Researcher: Which surface does this nanobody cover? Its target is a cyanophage outer membrane protein-like beta-barrel domain-containing protein.

Target sequence: MKKIALAALALTASATPAFAGPYVESKHEFKGTDEDFSKQVHQGRVGYEWKMGKASPYIEGGLGYSVPDGGEGETFTALEIGSKYKITDSFSAYAKYENIFQKDDTRDWKVELGTKYKF

Starting nanobody: QVQLQESGGGLVQPGGSLRLSCAASGLTSSFDAMSWYRQAPGKERELVATTFSIINTSQYADSVKGRFTISRDNAKNTVSLQMNSLKPEDTAVYYCNLINIGSLLIDDYWGQGTQVTVSS

Predicted structure:
């Protein structure tokens, strides 16, 4: 049995299977409109990515904290599933489904689809 | 404590079929992803198929697409791999893997493996 915490994730990366692996991310956003600062959002995420030929499906979990200007901060958790697709050297796509769980039990969801073509 | 038990391995002739099964016990919640991996002697372990509990979706390595089918029974926390049109190059120890992802924690469990041998 193997448990991976954020710190243990960094320590065990060298021993993981070659075809799939854990990762960590942090995201830090400072948002505003024109000259007015609106809020900051900080989150840490842990994820696991499988490499399957041209597809790289993944799952992420996260914990974050949002602080509006002049307001009280609120924590939230995140869960995301998605995949990246390298269709050709010049053409790639992705799909993801993200859920943000707010402290008041509100669930904010997003489906995002994208493509990229490099000339 | 979570334990994974694979079954269904054995010896089969080329073109034959086998069905592997993996049962998870001791799980306090449902799994997020279950996968089959395989490892032939002298080679690195490779991912064969993955199924995700939240989205009813499965993905396969190119080498097994069209021949292998992963399926799950969420009520029994069981995953199966139906392997058809088996080839000698499918010979390997097959391992079941279970991933649960929390907010800042990844639980990563492996079974003991079951031998699949494809030989004339």
């Amino acid at each position: 049995m193997k448990k991976i915490a954020l710190a243990a994730l960094a320590l065990t990366a060298s021993a993981t299977p070659a075809f799939a692996g854990p990762y960590v991310e942090s995201k830090h956003e400072f948002k505003g409109t024109d000259e007015d600062f609106s809020k900051q959002v900080h989150q840490g995420r842990v994820g696991y990515e499988w490499k399957m030929g041209k597809a790289s499906p993944y799952i992420e979990g996260g914990l974050g904290y949002s602080v509006p200007d002049g307001g009280e901060g609120e924590t939230f958790t995140a869960l995301e599933i998605g995949s990246k697709y390298k269709i050709t050297d010049s053409f790639s796509a992705y799909a993801k489904y993200e859920n943000i769980f707010q402290k008041d039990d509100t669930r904010d969801w997003k489906v995002e689809l994208g493509t990229k073509y490099k000339f | 404590q979570v334990q994974l038990q694979e079954s269904g391995g054995g010896l089969v002739q080329p073109g034959g079929s086998l069905r592997l099964s993996c049962a998870a016990s001791g799980l306090t919640s449902s799994f997020d992803a279950m996968s089959w991996y395989r490892q032939a002697p002298g080679k690195e372990r490779e991912l064969v198929a993955t199924t995700f509990s939240i989205i009813n979706t499965s993905q396969y390595a190119d080498s097994v697409k069209g021949r292998f089918t992963i399926s799950r029974d969420n009520a029994k926390n069981t995953v199966s791999l139906q392997m058809n049109s088996l080839k000698p190059e499918d010979t390997a120890v097959y391992y079941c893997n279970l991933i649960n992802i929390g907010s800042l924690l990844i639980d990563d469990y492996w079974g003991q493996g079951t031998q699949v041998t494809v030989s004339s």

Modeller: It covers a largely hydrophobic face of beta strands, including target Val46, Tyr48, Trp50, Ile59 and Ile81, and reaches the amino-terminal segment. All three binding loops, CDR1 to CDR3, take part, along with the framework. Every structure and outcome here is computed rather than measured. Numbering is sequential along each chain and follows no antibody scheme.

Researcher: The starting design is our first parent sequence. What does p.Phe31Trp/p.Ile106Val do, in CDR1 and CDR3?

Modeller: It is inferior by the score. In the parent, binder Phe31 has no steady partner, while Ile106 rests against target Leu9, Pro22, Val46 and Tyr48. The variant cannot be placed reliably, so neither its contacts nor the responsible substitution can be identified.

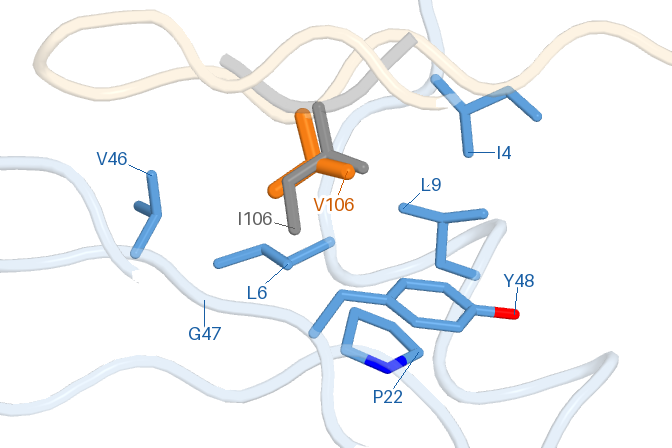
The p.Ile106Val site near target Val46 and Tyr48, with the old side chain gray, the new one orange and target residues blue. Only one of the repeated predictions is pictured each time, with dashes for its possible hydrogen bonds; the description keeps to bonds found in a majority of the models.

Researcher: What about p.Ile99Leu in CDR3?

Modeller: The modelled interface deteriorates. Binder Ile99 lies against target Tyr48 and Trp50, and with leucine the pose becomes uncertain. These side chains share size and hydrophobicity, which suggests that branching matters beside the two rings.

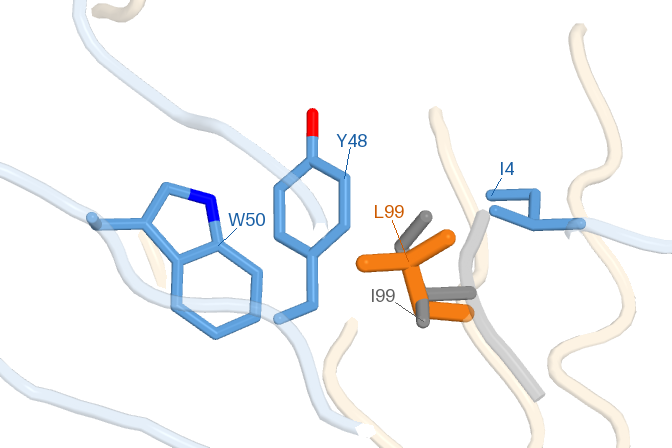
The p.Ile99Leu site beside target Tyr48 and Trp50.

Researcher: And p.Ile106Val/p.Asp108Glu, both in CDR3?

Modeller: The score is essentially unchanged, so the parent stays. Binder Val106 keeps only target Val46 of its former partners, but adds packing and a backbone hydrogen bond with Ile4. The longer binder Glu108 retains the backbone bond to target Lys2 and hydrogen-bonds to Tyr48. Gains and losses may cancel.

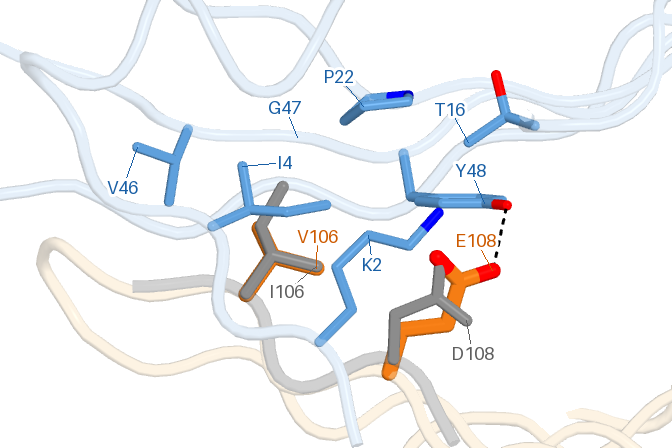
The p.Ile106Val/p.Asp108Glu sites with target Lys2, Ile4, Val46 and Tyr48.

Researcher: How does p.Ser103Gly fare in the same loop?

Modeller: It is predicted to bind more weakly. Binder Ser103 only grazes the target around Gly61 to Leu63, and the variant has no dependable pose. Such light contacts do not explain the result.

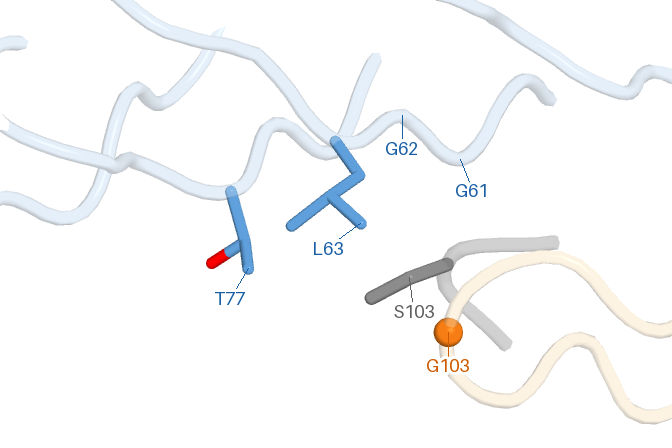
The p.Ser103Gly variant on the parent's pose, near target Gly62 and Thr77.

Researcher: What happens with p.Ala33Tyr/p.Ser35Tyr in CDR1?

Modeller: The modelled interface deteriorates sharply. In the parent, binder Ala33 touches target Trp50 and binder Ser35 hydrogen-bonds to it. No convincing arrangement emerges for the variant, perhaps because two bulky rings crowd the space that small residues leave for the tryptophan.

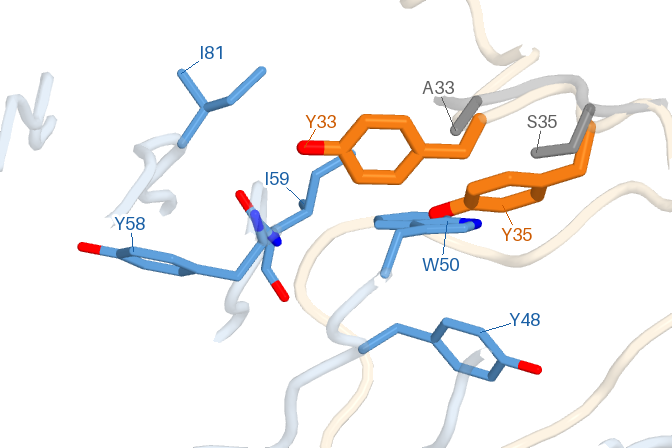
The p.Ala33Tyr/p.Ser35Tyr variant on the parent's pose, near target Trp50 and Ile59.

Researcher: And p.Phe52Arg/p.Ser103Gly, spanning CDR2 and CDR3?

Modeller: That is far inferior by the score, and its placement is uncertain. Binder Phe52 sits among target Trp50, Pro57, Ile59 and Ile81. Burying a charge there is probably costly, although the glycine is already unfavorable alone in this parent.

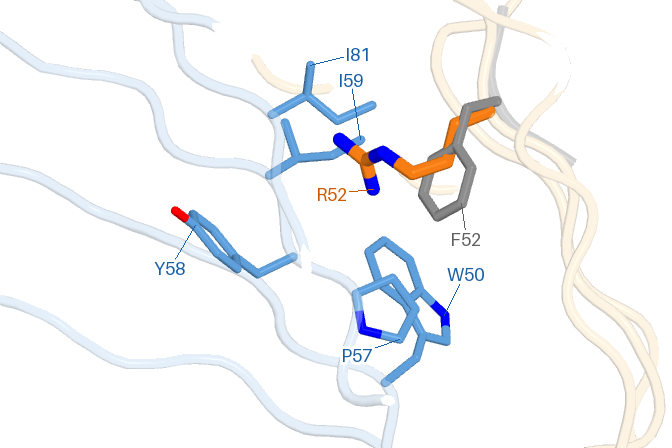
The p.Phe52Arg substitution on the parent's pose, among target Trp50, Pro57 and Ile81.

Researcher: What does p.Leu104Arg do in CDR3?

Modeller: Predicted binding is much weaker. Binder Leu104 makes a hydrophobic contact with target Leu63, whereas the arginine variant finds no reliable pose. This part of the sheet appears to prefer a nonpolar partner.

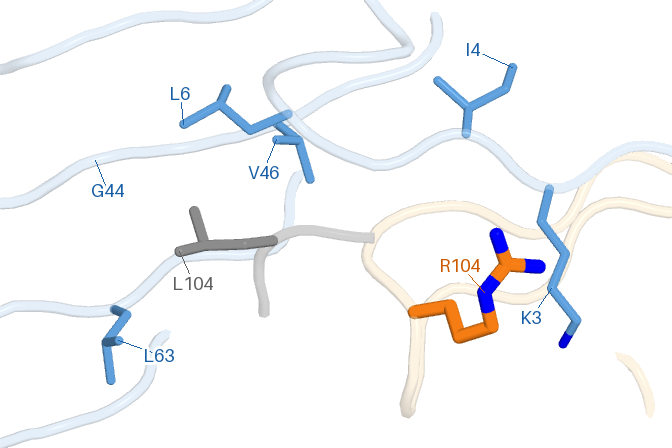
The p.Leu104Arg variant on the parent's pose, near target Val46 and Leu63.

Researcher: How about p.Ile54Pro in CDR2?

Modeller: The modelled interface improves, and this becomes the parent sequence. Binder Ile54 brushes target Leu79, while proline brushes Ile81 and Tyr97. Elsewhere, binder Phe31 gains packing against target Leu79, Glu80 and Ile81, though some contacts go, including binder Ser35's hydrogen bond. Proline restricts the backbone, so it may act by reseating the loops.

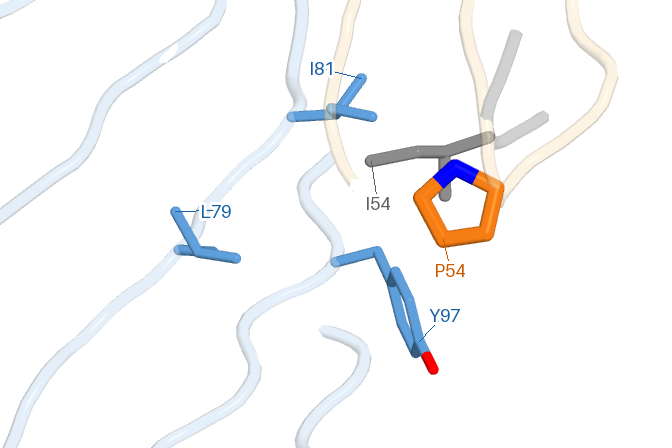
The p.Ile54Pro site near target Leu79, Ile81 and Tyr97.

Researcher: What comes of p.Thr50Phe/p.Ile99Phe, in CDR2 and CDR3?

Modeller: By the score it is far inferior. Binder Thr50 lightly touches target Trp50 and Met52, and binder Ile99 also adjoins that tryptophan. Two added rings may overcrowd it, but there is no trustworthy pose to confirm this.

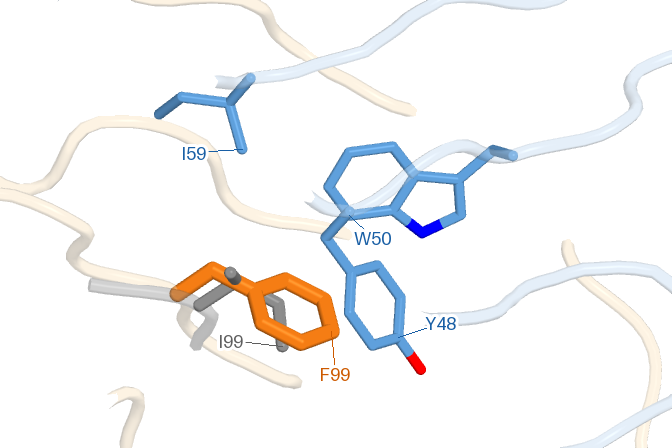
The p.Ile99Phe substitution on the parent's pose, beside target Tyr48 and Trp50.

Researcher: And p.Phe31Tyr/p.Ile106Val?

Modeller: This variant is predicted to bind more weakly. Binder Tyr31 hydrogen-bonds to target Asn99 and keeps Leu79 and Ile81, but loses Glu80. Binder Val106 trades target Leu9 for Tyr48. The added hydrogen bond evidently guarantees no gain, and the two effects cannot be separated.

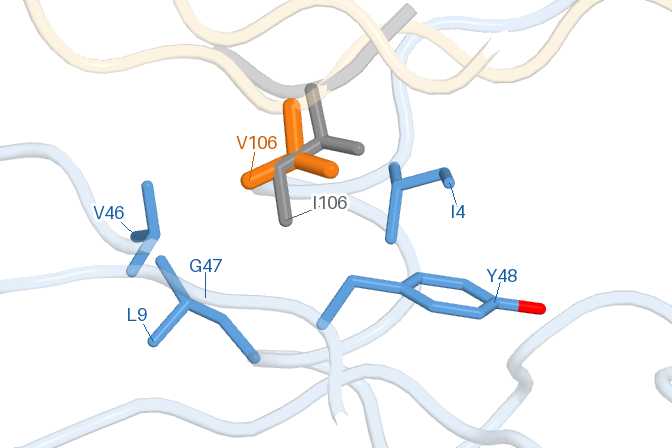
The p.Ile106Val site with target Leu9, Val46 and Tyr48.

Researcher: What about p.Thr57Met/p.Asp108Glu, in CDR2 and CDR3?

Modeller: It is superior by the score, and both substitutions carry forward. Binder Thr57 has no consistent contact, whereas the longer methionine reaches target Gly82 and Ser83. Binder Glu108 keeps the backbone bond to target Lys2 but loses Ile4, and binder Asp107 gains a salt bridge with target Lys3. Wider coverage of the sheet may help, though neither substitution is isolated.

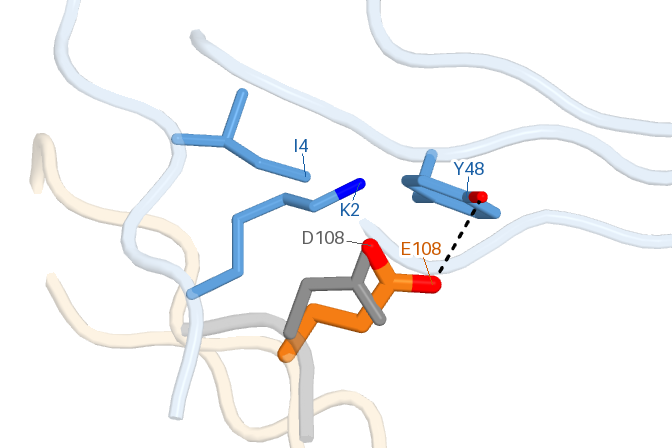
The p.Asp108Glu site near target Lys2, Ile4 and Tyr48.

Researcher: How does p.Phe52Ile/p.Ile106Thr compare?

Modeller: The modelled interface deteriorates greatly. Binder Ile52 keeps most of the ring's partners but exchanges target Ile59 for Tyr58. Binder Thr106 retains only target Val46, losing Gly47 and both the packing and backbone bond with Ile4. Smaller or more polar side chains probably cover this hydrophobic face less well.

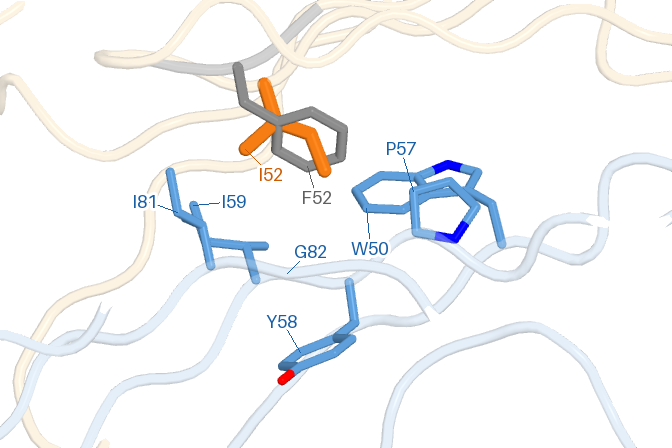
The p.Phe52Ile site among target Trp50, Tyr58, Ile59 and Ile81.

Researcher: And p.Ile101Asn/p.Leu104Thr in CDR3?

Modeller: It is predicted to bind far more weakly. Binder Ile101 lies across target Val46 and Ile59 to Gly61, while binder Leu104 meets target Leu6 and Leu63. The variant's position is unresolved. Polar groups likely pay to shed water here without finding partners in return.

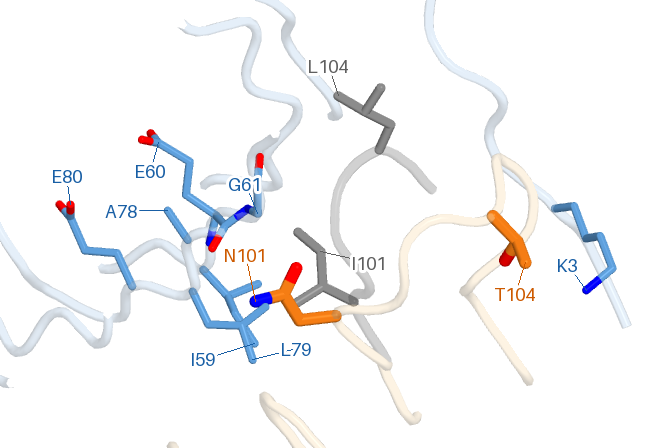
The p.Ile101Asn/p.Leu104Thr variant on the parent's pose, near target Ile59, Glu60 and Gly61.

Researcher: What does p.Ser103Gly/p.Asp107Tyr do in that loop?

Modeller: The modelled interface improves, giving a new parent sequence. Binder Gly103 gives up serine's backbone bond to target Gly62 and its contact with Thr77. Binder Tyr107 loses the salt bridge and has no steady partner. However, binder Leu104 gains target Val46, and binder Ile106 gains target Pro22, so the loop may settle differently. Since glycine alone is unfavorable in the starting design, its effect may depend on context, or tyrosine may outweigh it.

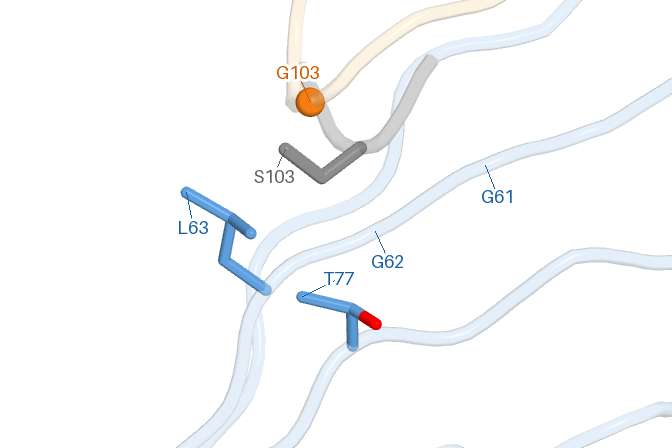
The p.Ser103Gly site beside target Gly62, Leu63 and Thr77.

Researcher: What about p.Phe31Trp/p.Asp32Trp in CDR1?

Modeller: The variant is predicted to bind more tightly, and both substitutions are kept. Binder Trp31 meets the same target residues as phenylalanine: Leu79, Glu80, Ile81, Tyr97 and Asn99. Binder residue 32 only skims target Ile59, before and after. Hydrogen bonds also appear from binder Gly103 and Glu108 to target Gly62 and Tyr48, respectively. The broader ring at 31 may cover its patch better, but the credit belongs to the pair.

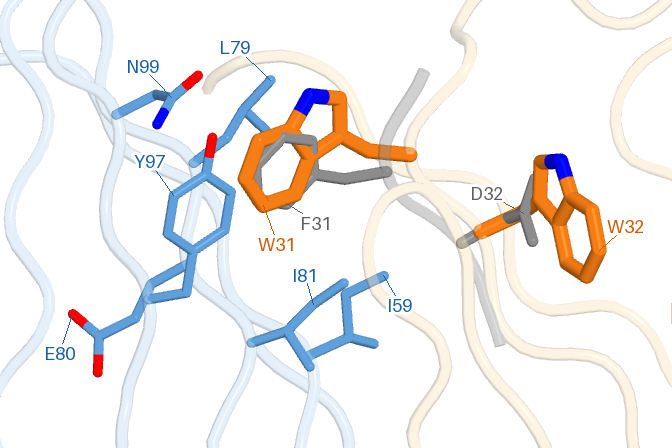
The p.Phe31Trp/p.Asp32Trp sites, with the old binder on the new pose, near target Ile59, Leu79 and Tyr97.

Researcher: And p.Gly103Ser/p.Leu104Pro?

Modeller: By the score, that is inferior. Binder Leu104 spans target Gly44, Arg45, Val46, Gly62 and Leu63, whereas proline reaches only Leu63. Binder Ser103 lacks glycine's backbone bond to target Gly62. Shorter reach and a constrained backbone may keep the loop from lying against the strands.

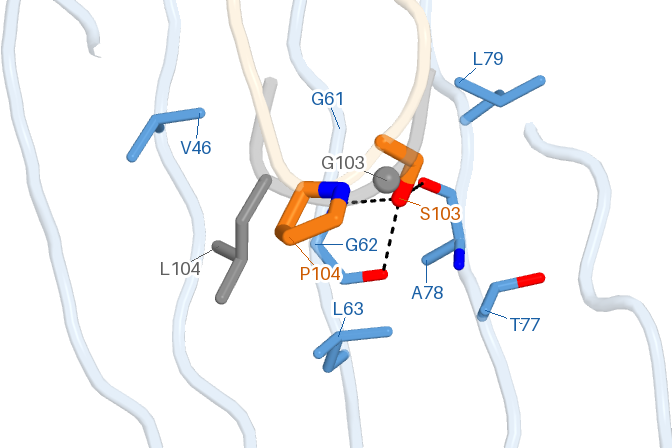
The p.Gly103Ser/p.Leu104Pro sites with target Val46, Gly62 and Leu63.

Researcher: How does the neighboring p.Leu105Asn fare?

Modeller: Predicted binding is about the same, and the parent is retained. Binder Leu105 hardly meets target Val46, and asparagine has no lasting contact. A position so little engaged seems able to tolerate polarity.

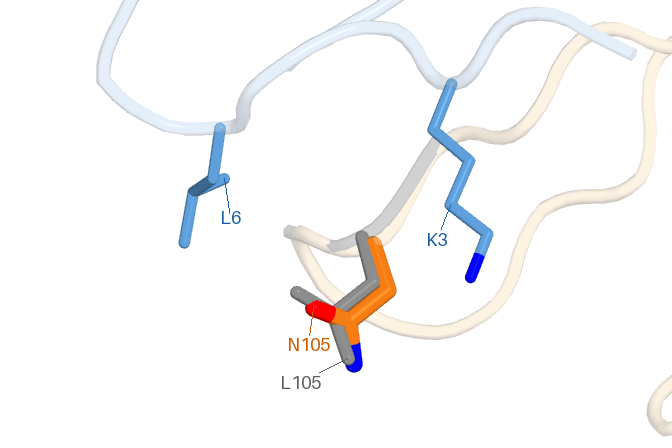
The p.Leu105Asn site with target Lys3 and Leu6.

Researcher: What happens with p.Phe52Ile/p.Ile99Phe?

Modeller: The modelled interface deteriorates. Binder Ile52 again swaps target Ile59 for Tyr58. Binder Phe99 still meets target Tyr48 and Trp50, but binder Glu108 loses its hydrogen bond to that tyrosine. Both positions stay hydrophobic, which points to shape as the difficulty.

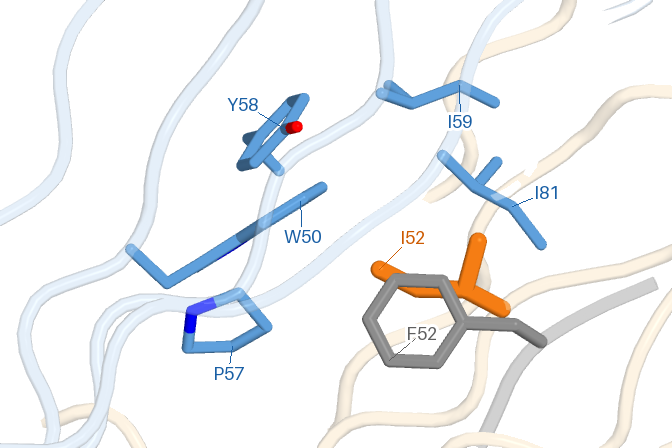
The p.Phe52Ile site beside target Trp50, Pro57, Tyr58 and Ile59.

Researcher: And p.Trp31Val/p.Ile99Leu?

Modeller: It is far inferior by the score. Binder Val31 touches only target Ile59 and Leu79, abandoning most of tryptophan's patch. Binder Leu99 keeps target Tyr48 and Trp50, but binder Tyr37 loses its hydrogen bond to the latter. Lost coverage plausibly adds to the penalty that leucine shows alone.

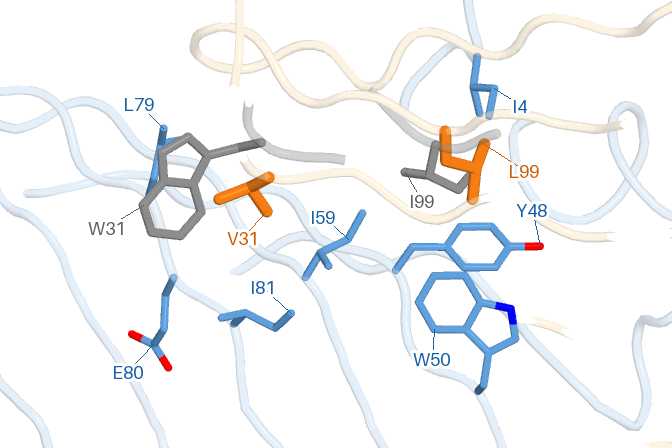
The p.Trp31Val/p.Ile99Leu sites with target Tyr48, Trp50, Ile59 and Leu79.

Researcher: Which design is best overall?

Modeller: The one carrying p.Phe31Trp/p.Asp32Trp/p.Ile54Pro/p.Thr57Met/p.Ser103Gly/p.Asp107Tyr/p.Asp108Glu. It is far superior to the start by the score, and its interface is predicted with confidence.

Final sequence: QVQLQESGGGLVQPGGSLRLSCAASGLTSSWWAMSWYRQAPGKERELVATTFSPINMSQYADSVKGRFTISRDNAKNTVSLQMNSLKPEDTAVYYCNLINIGGLLIYEYWGQGTQVTVSS

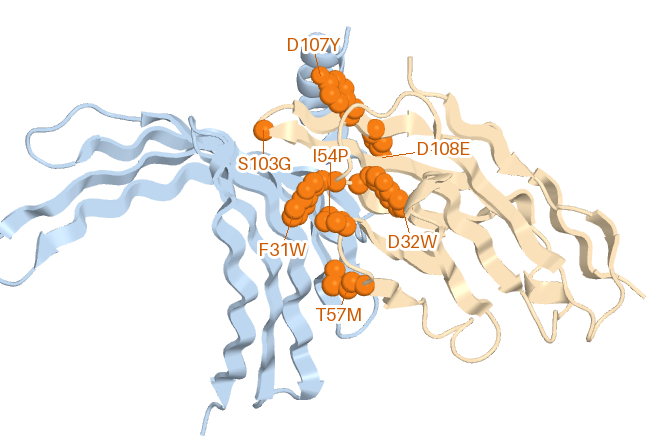
The whole final complex, with the target pale blue, the binder pale orange and side chains that differ from the start as orange spheres.

Researcher: So what does this target want from a binder?

Modeller: The predictions favor broad, well-fitted hydrophobic coverage of its strands. On the binder, that means a large aromatic at 31 over target Leu79 to Ile81, and phenylalanine at 52 among target Trp50, Pro57 and Ile59. Binder position 99 suits isoleucine, against target Tyr48 and Trp50, while aliphatic side chains at binder 101, 104 and 106 cover the region around target Val46.

The favored binder also has proline at 54 and, on evidence from paired substitutions, methionine at 57 reaching target Gly82 and Ser83. Its Tyr37, Glu108 and Gly103 backbone supply hydrogen bonds, while its position 105 tolerates asparagine.

The predictions disfavor arginine at binder 104 and leucine at 99. Paired substitutions also argue against charged or polar residues at binder 52, 101, 104 and 106, a small side chain at 31, and bulky rings at 33, 35, 50 and 99, where the binder appears to need room for target Trp50.